# Reading an antibody interface, edit by edit

The starting design is a 227-residue antibody Fv set against a bacterial coenzyme Q-binding protein COQ10 START domain-containing protein. Its heavy chain lies along a target helix, while its light chain reaches the neighboring loops. All structures and binding effects here are inferred by computation, not observed in experiments.

Target sequence: MSAIPKVGWYTPATPNRSLPTHNAMPNVKTSVWINAPLDKVYAIARDNRSFPEFMEDVDSLEVTSETETTVVSDWVGRVPAFNLKVRWTQEDVWNHDTNTCTFTQVKGDYDKMVGSWQFTAEDDGTRFDSVLDYEYSVPGLGPLVGKVIYGLVVKNMEGVLGAIKKRAETQA

Starting design: VH: QVQLQESGPGLVKPSQTLSLTCSFSGFSLSTDFVAVGWIRQPSGKGLEWLAHIFWDDEKAYNPSLKSRLTISKDTSKNQVSLKITSVTAADTAVYFCAHMDLLRLAIDYWGQGTLVTVSS VL: DIQMTQSTSSLSASVGDRVTITCRASQSTYATVNWYQQKPGKAVKLLIYYTDKLQSGVPSRFSGSGSGTDYTLTISSLQQEDFATYFCQQGLIYLLTFGQGTKLEIK

Predicted starting complex, target first:
């Protein structure tokens, strides 16, 4: 599974991915509870440079500009289902007072990519909530494979949140 | 275990409506990223895709047959139904119900098939 | 509408042979080609998906390859149980098309 989300979004507490949202697609919301302190989870999530090390479908990530709150980075990812590489430049804006990141594609292969990450202390751990609005068309196929792309994005976003969860829960 | 089993009338007269039911188990046609569909095979011939119904109730039909086909699901009973109107001898075939994994774009489980003969 | 063509309707081969079955798409499908095995009295089985990915439980003697419009299924050392009919399939979810099938028979 190889869509390249910036952010793992949407795993409902109930596993209802079947909501009839064909006019509202593609919007993906994902949430996971992580048995680790917020500060630790937040630090791992902010360390974008390490993402290629533990996220399978991220081939490379190069930070090109960085301030205390804003990161601009160039990404290369994969969509193995269609033997495609996806390239984009992304701007992340972090609000350290609210523990949020909003991000958007400033240029690249997505037709649309914007979303957010929210980290909240919960029950001695951290709730990680993510939202992604995206559009991506396989060249030459257009919207015909949109349902496949949606499923790949959902699984990839679950994978990203799961990878951050695993790293946060297993590192000293 | 994913399982699918077709049931149908065996024999249908020309001009009538053929109704088929697929009973399945081992997956959710409401929460899993899957489709259930129908493929047919006339004796000694190849496979012809007819229709799929997706987890979100969207449907896809073979364009050459679309005016005659209706697919539907009843997720409370774990069933998918196909109707084919105005049947002729050309509709005589083995009919397979099939589970399609949308992440692999593949039909990964097939029923054993049910023979339908259109004859006066 | 994407047509899938298996130009060979039947092949004869002996146990132990290396067998290659070909399939051609009328236009590029981004390598979304699957292979199926059909035996009389048995359910159809998926062998290969996404051109070269082996389905769980399928013996490693089966492999797939291809790109663009040309695709192949290879059986590296044919076994008695491999005599069957093989279909390629293009798996776009709004229009599925199958090749005509290639029957593999004992020589």
């Amino acid at each position: 599974m190889s869509a390249i989300p910036k952010v793992g979004w949407y795993t409902p507490a109930t596993p209802n991915r079947s909501l009839p949202t064909h006019n509202a697609m593609p919007n993906v919301k994902t949430s996971v509870w992580i048995n680790a302190p917020l500060d630790k989870v937040y630090a791992i999530a902010r360390d974008n440079r390490s993402f290629p090390e533990f996220m399978e479908d991220v081939d490379s990530l190069e930070v090109t500009s960085e301030t205390e709150t804003t990161v601009v980075s160039d990404w290369v990812g994969r969509v193995p289902a269609f033997n495609l590489k996806v390239r984009w430049t992304q701007e992340d804006v972090w609000n350290h007072d609210t523990n949020t990141c909003t991000f958007t594609q400033v240029k690249g292969d997505y037709d649309k990519m914007v979303g957010s990450w929210q980290f909240t202390a919960e029950d001695d751990g951290t709730r990680f909530d993510s939202v992604l609005d995206y559009e991506y068309s396989v060249p030459g196929l257009g919207p015909l494979v949109g349902k496949v792309i949606y499923g790949l994005v959902v699984k990839n976003m679950e994978g990203v949140l799961g990878a951050i969860k695993k790293r946060a829960e297993t590192q000293a | 275990q994913v399982q699918l089993q077709e049931s149908g009338p065996g024999l249908v007269k020309p001009s009538q409506t053929l109704s088929l039911t697929c009973s399945f188990s081992g997956f959710s046609l409401s929460t899993d990223f899957v489709a259930v569909g129908w493929i047919r095979q006339p004796s000694g011939k190849g496979l012809e895709w007819l229709a799929h119904i997706f987890w979100d109730d969207e449907k896809a039909y073979n364009p050459s047959l679309k005016s005659r086909l209706t697919i539907s699901k009843d997720t409370s009973k774990n069933q998918v139904s196909l109707k084919i109107t105005s049947v002729t001898a050309a509709d005589t075939a083995v009919y397979f119900c099939a589970h399609m994994d949308l992440l692999r774009l593949a039909i990964d489980y097939w029923g054993q098939g049910t023979l339908v003969t259109v004859s006066s | 509408d994407i047509q899938m063509t298996q130009s060979t309707s039947s092949l004869s081969a002996s146990v132990g042979d290396r067998v290659t079955i070909t399939c051609r798409a009328s236009q590029s499908t981004y390598a979304t080609v699957n292979w199926y095995q059909q035996k009389p009295g048995k359910a159809v089985k998926l062998l290969i998906y996404y051109t070269d990915k082996l389905q769980s439980g399928v013996p490693s003697r089966f492999s797939g390859s291809g790109s663009g419009t040309d695709y192949t299924l290879t059986i590296s050392s044919l076994q008695q149980e491999d005599f069957a009919t093989y279909f390629c399939q293009q798996g776009l979810i709004y229009l599925l098309t199958f090749g005509q099938g290639t029957k593999l028979e004992i020589k």

The prefixes H: and L: mark the binder's heavy and light chains, and target residues carry no prefix. Numbering is sequential along each chain.

## 1. L:Tyr30→Trp

L:Tyr30 rests against Phe82, Leu84, Val138 and Leu141 and hydrogen-bonds to the Pro139 backbone. Is tryptophan here expected to increase affinity?

No, a decrease is expected, and the starting design remains the parent, the best so far. The variant cannot be placed reliably, so its contacts offer no explanation.

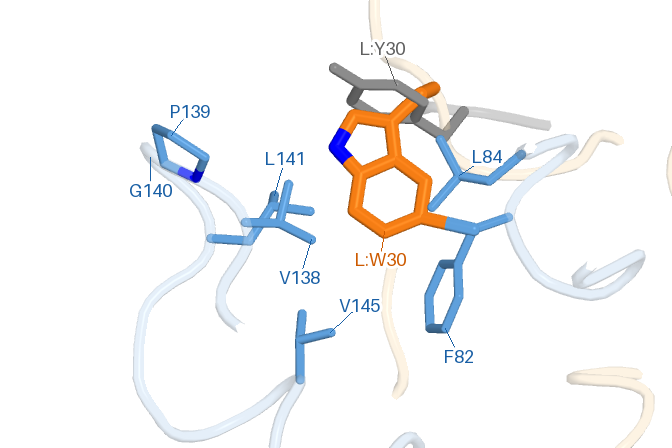
L:Tyr30→Trp near Phe82, Leu84 and Leu141, with the old side chain gray, the new one orange and target residues blue. The close-ups each come from a single predicted structure, whose polar contacts are dashed; a bond that most other predictions lack is treated as absent in the text.

## 2. H:Leu103→Arg

H:Leu103, in CDR-H3, meets the helix at Gly151, Leu152 and Lys155. Would arginine likely compromise the binder's hold?

Yes, a looser hold is predicted, so the parent stays. No dependable pose emerges, but a positive charge may be unwelcome beside Lys155.

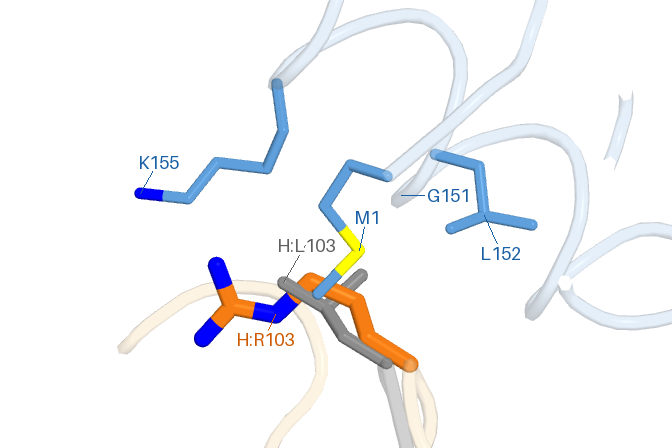
H:Leu103→Arg overlaid on the parent's pose, beside Gly151, Leu152 and Lys155.

## 3. H:Trp55→Glu

H:Trp55, in CDR-H2, lies against Lys147. Does glutamate give better affinity than the parent has?

No, predicted affinity is poorer, and the edit is dropped. The pose is uncertain. Glutamate could pair with lysine, but an aromatic face along the lysine's carbon chain may be worth more.

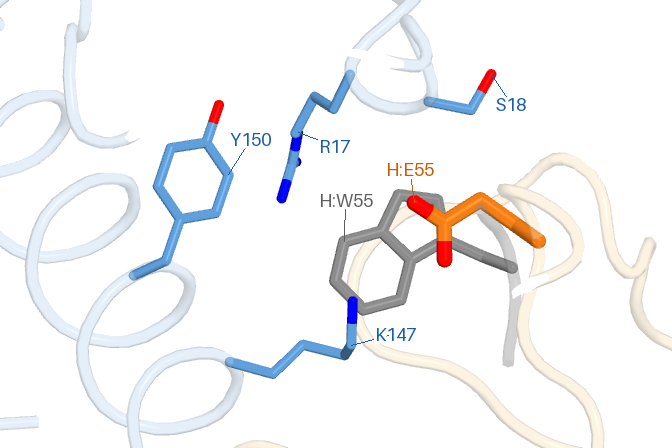
H:Trp55→Glu overlaid on the parent's pose, near Lys147 and Tyr150.

## 4. H:Phe33→Tyr/H:Trp55→Tyr

H:Phe33, in CDR-H1, covers Tyr150, Gly151 and Val154, while H:Trp55 flanks Lys147. Suppose both became tyrosine. What would happen to binding?

It is predicted to weaken, so neither edit is kept. With two changes and no trustworthy pose, the cause cannot be assigned.

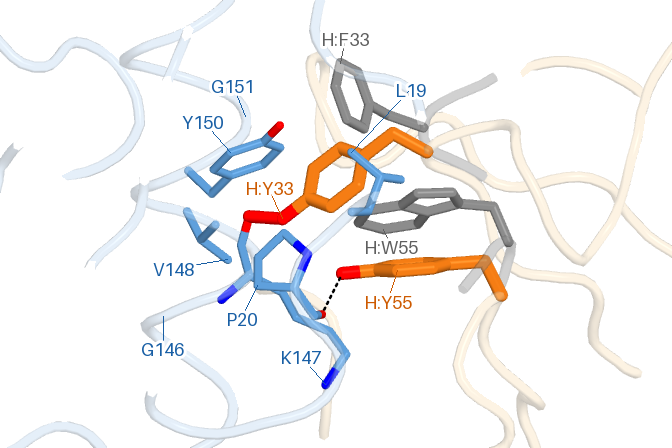
H:Phe33→Tyr/H:Trp55→Tyr near Lys147, Tyr150 and Gly151.

## 5. L:Gly91→Ser

L:Gly91, in CDR-L3, makes no lasting contact with the target. Does serine strengthen the binder's hold?

Yes, computed binding strengthens, and this variant becomes the parent. Serine only grazes Phe82 and Leu144, but L:Thr32 gains packing and a backbone hydrogen bond with Ala81, and L:Ile93 meets Leu141. Replacing flexible glycine may steady the surrounding loops.

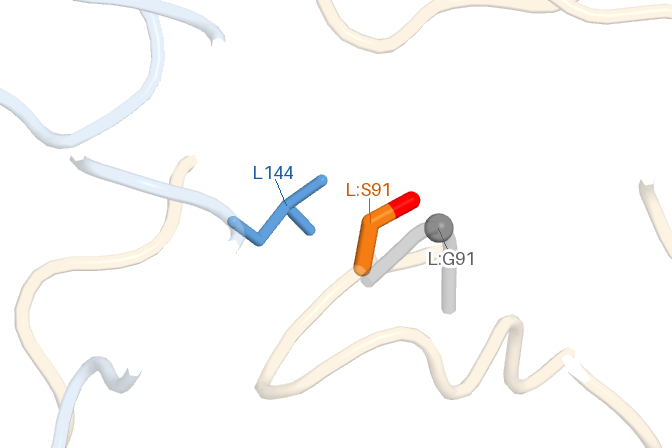
L:Gly91→Ser beside Leu144.

## 6. L:Ala31→Arg

L:Ala31, in CDR-L1, brushes Ala81 and Phe82. Is arginine expected to raise affinity?

No, a decrease is expected, and alanine stays. Arginine finds no steady partner, and the binder shifts. L:Tyr50 gains Phe82 and Asn83, but L:Tyr30 loses Phe82, Leu84 and Val138. A long, charged side chain probably fits this hydrophobic patch poorly.

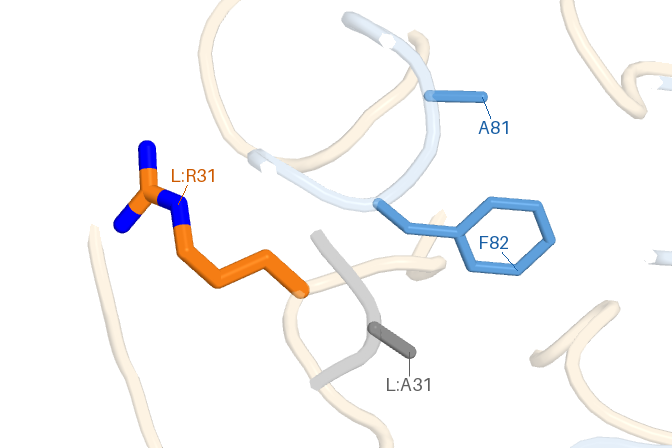
L:Ala31→Arg beside Ala81 and Phe82.

## 7. H:Glu58→Asp/L:Tyr50→His

H:Glu58 forms a salt bridge with Lys147, and L:Tyr50, in CDR-L2, leans on Pro80 and Ala81. Would this pair of edits likely compromise the hold?

That is unlikely: the modelled hold tightens, and both edits pass to the new parent. Each position keeps its contacts, which leaves the gain unexplained. The shorter acid might restrain the salt bridge better, but neither edit is isolated here.

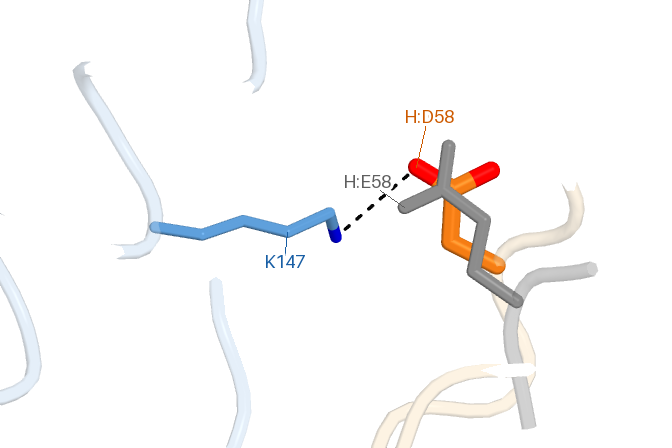
H:Glu58→Asp beside Lys147.

## 8. H:Asp56→Asn/L:His50→Tyr

H:Asp56 makes the other salt bridge to Lys147, and L:His50 touches Pro80 and Ala81. Do these edits give better affinity than the parent has?

No, predicted affinity is far poorer, and both are discarded. There is no reliable pose. Removing a negative charge beside Lys147 is a plausible cause, though it comes with a second change.

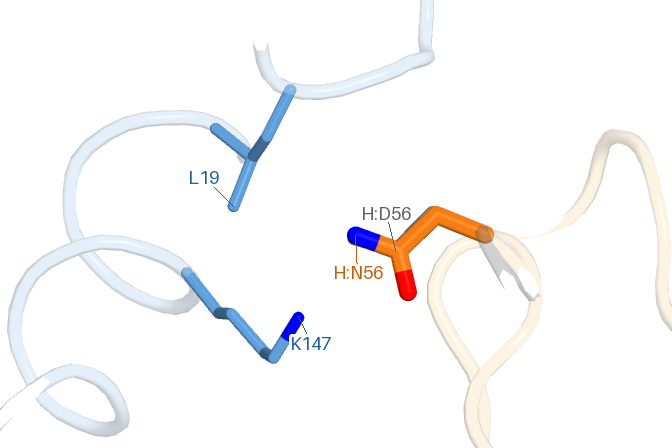
H:Asp56→Asn overlaid on the parent's pose, near Leu19 and Lys147.

## 9. H:Leu103→Phe

In the parent, H:Leu103 touches Gly151 and Leu152. Suppose phenylalanine took its place. What would happen to binding?

It is predicted to improve, making this variant the parent. The ring also reaches Lys155, and H:Leu102 gains contact with Val148. Having no side chain, Gly151 probably leaves room for a flat ring against the helix.

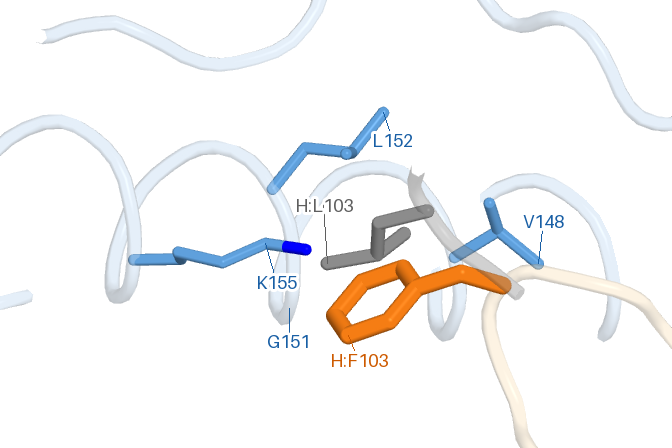
H:Leu103→Phe with Val148, Gly151, Leu152 and Lys155.

## 10. L:Tyr94→Leu

L:Tyr94, in CDR-L3, now just skims Trp9. Does leucine strengthen the hold?

No, computed binding gets weaker, so tyrosine stays. Leucine settles against Leu144, but the binder moves, breaking the parent's contacts from H:Asp58 to Tyr10, H:Ala60 to Trp9 and H:Lys66 to Thr11. These losses on the target's N-terminal loop probably outweigh the local gain.

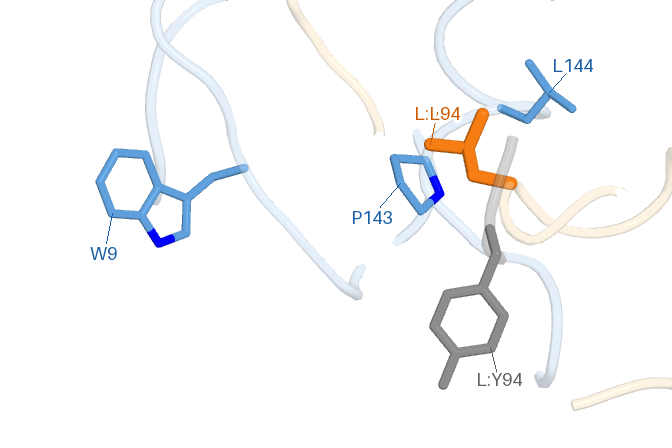
L:Tyr94→Leu near Trp9, Pro143 and Leu144.

## 11. H:Phe54→Thr/L:Ile93→Val

H:Phe54, in CDR-H2, presses on Leu144 and Lys147, while L:Ile93 lightly touches Lys6, Val7 and Trp9. Is shrinking both expected to increase affinity?

No, a large decrease is expected, and the parent stands. Threonine keeps Lys147 but loses Leu144, and valine meets Leu141 and Gly142. The pose shifts and sheds the same three N-terminal contacts. Lost aromatic packing may contribute, but either edit could be responsible.

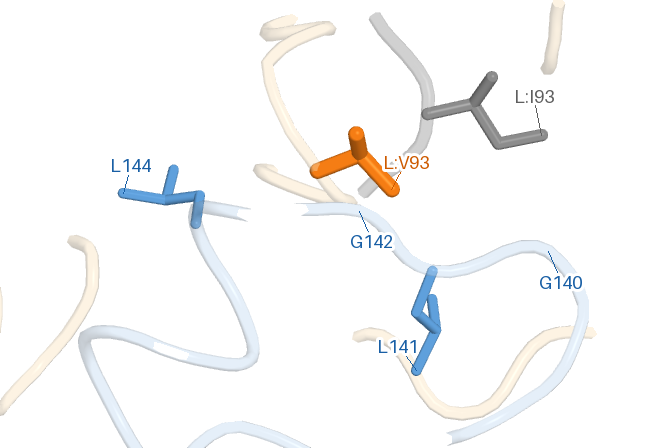
L:Ile93→Val near Leu141 and Gly142, with the parent overlaid on the new pose.

## 12. H:Ala60→Ser

H:Ala60, in CDR-H2, sits against Trp9. Would serine likely compromise the hold?

Probably not: the predicted hold is about the same, and the parent is retained. Serine has no steady contact, and a shift removes the hydrogen bonds to Tyr10 and Thr11 while L:Ile93 gains Gly140. Losing those N-terminal contacts is apparently not always costly, so it cannot fully explain variants 10 and 11.

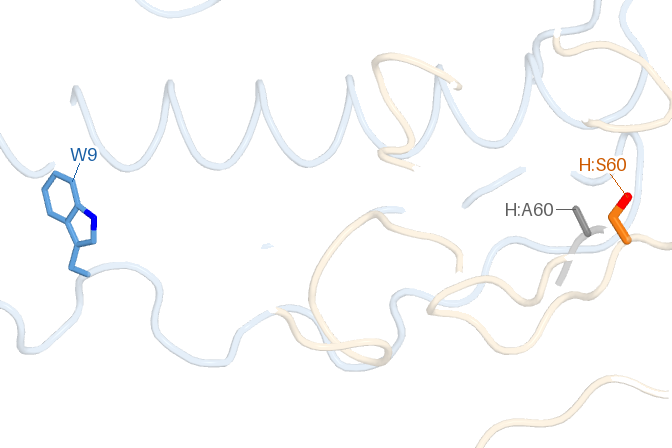
H:Ala60→Ser beside Trp9.

## 13. L:Tyr30→Trp

L:Tyr30 still contacts Phe82, Leu84, Val138 and Leu141. Does tryptophan give better affinity than the present parent has?

No, predicted affinity is about equal, and tyrosine stays. Tryptophan keeps Phe82 and Leu141 but misses the other two. The contrast with variant 1 suggests that an edit's cost depends on the rest of the interface.

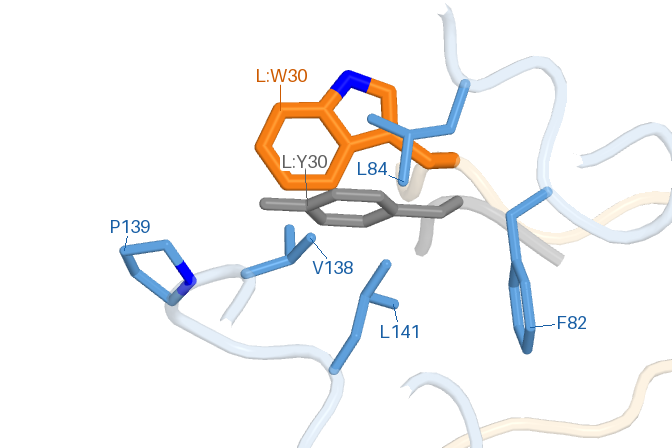
L:Tyr30→Trp with Phe82, Leu84, Val138 and Leu141.

## 14. L:His50→Tyr

L:His50 lies against Pro80 and Ala81. Does restoring tyrosine alone strengthen the hold?

No, computed binding stays roughly where it was, and histidine is kept. Tyrosine touches the same residues, although the binder shifts and loses its hydrogen bonds to Tyr10 and Thr11. This points to the heavy-chain edits as the likelier drivers in variants 7 and 8, though those had different parents.

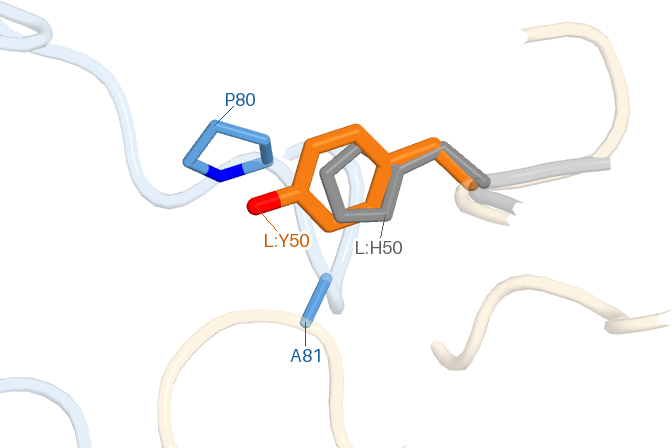
L:His50→Tyr beside Pro80 and Ala81.

## What this target wants

Variant 9 is the best overall and is predicted to bind far better than the start. It carries H:Glu58→Asp/H:Leu103→Phe/L:Tyr50→His/L:Gly91→Ser.

Final design: VH: QVQLQESGPGLVKPSQTLSLTCSFSGFSLSTDFVAVGWIRQPSGKGLEWLAHIFWDDDKAYNPSLKSRLTISKDTSKNQVSLKITSVTAADTAVYFCAHMDLFRLAIDYWGQGTLVTVSS VL: DIQMTQSTSSLSASVGDRVTITCRASQSTYATVNWYQQKPGKAVKLLIYHTDKLQSGVPSRFSGSGSGTDYTLTISSLQQEDFATYFCQQSLIYLLTFGQGTKLEIK

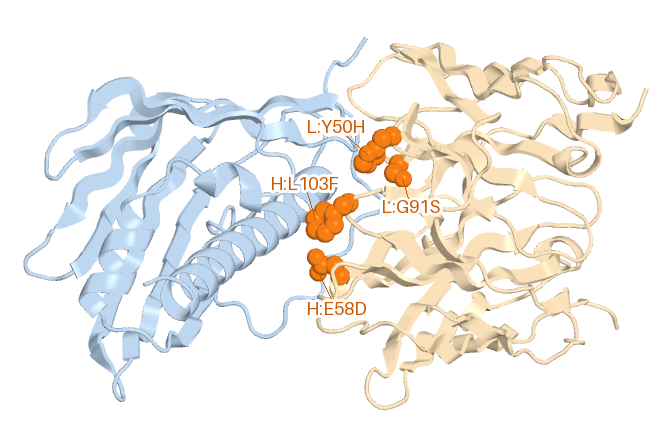
The final complex, with the target pale blue, the binder pale orange and side chains that differ from the start as orange spheres.

The predictions favor surrounding Lys147 with two acids, H:Asp56 and H:Asp58, and two aromatics, H:Phe54 and H:Trp55. Farther along the helix, they favor the hydrophobic rings of H:Phe33 and H:Phe103 around Gly151.

On the light chain, they favor an aromatic at L:30 against Phe82 and Leu141, a small residue at L:31 and serine over glycine at L:91, while L:50 accepts histidine or tyrosine. In the final model, H:Leu105 also spans Phe82 and the helix, and the CDR-H2 backbone hydrogen-bonds to Trp9 and Thr11.

The predictions disfavor arginine at H:103 or L:31, glutamate at H:55 and leucine at L:94. Neutralizing H:Asp56 or shrinking H:Phe54 also looks risky, although each is seen only alongside another edit.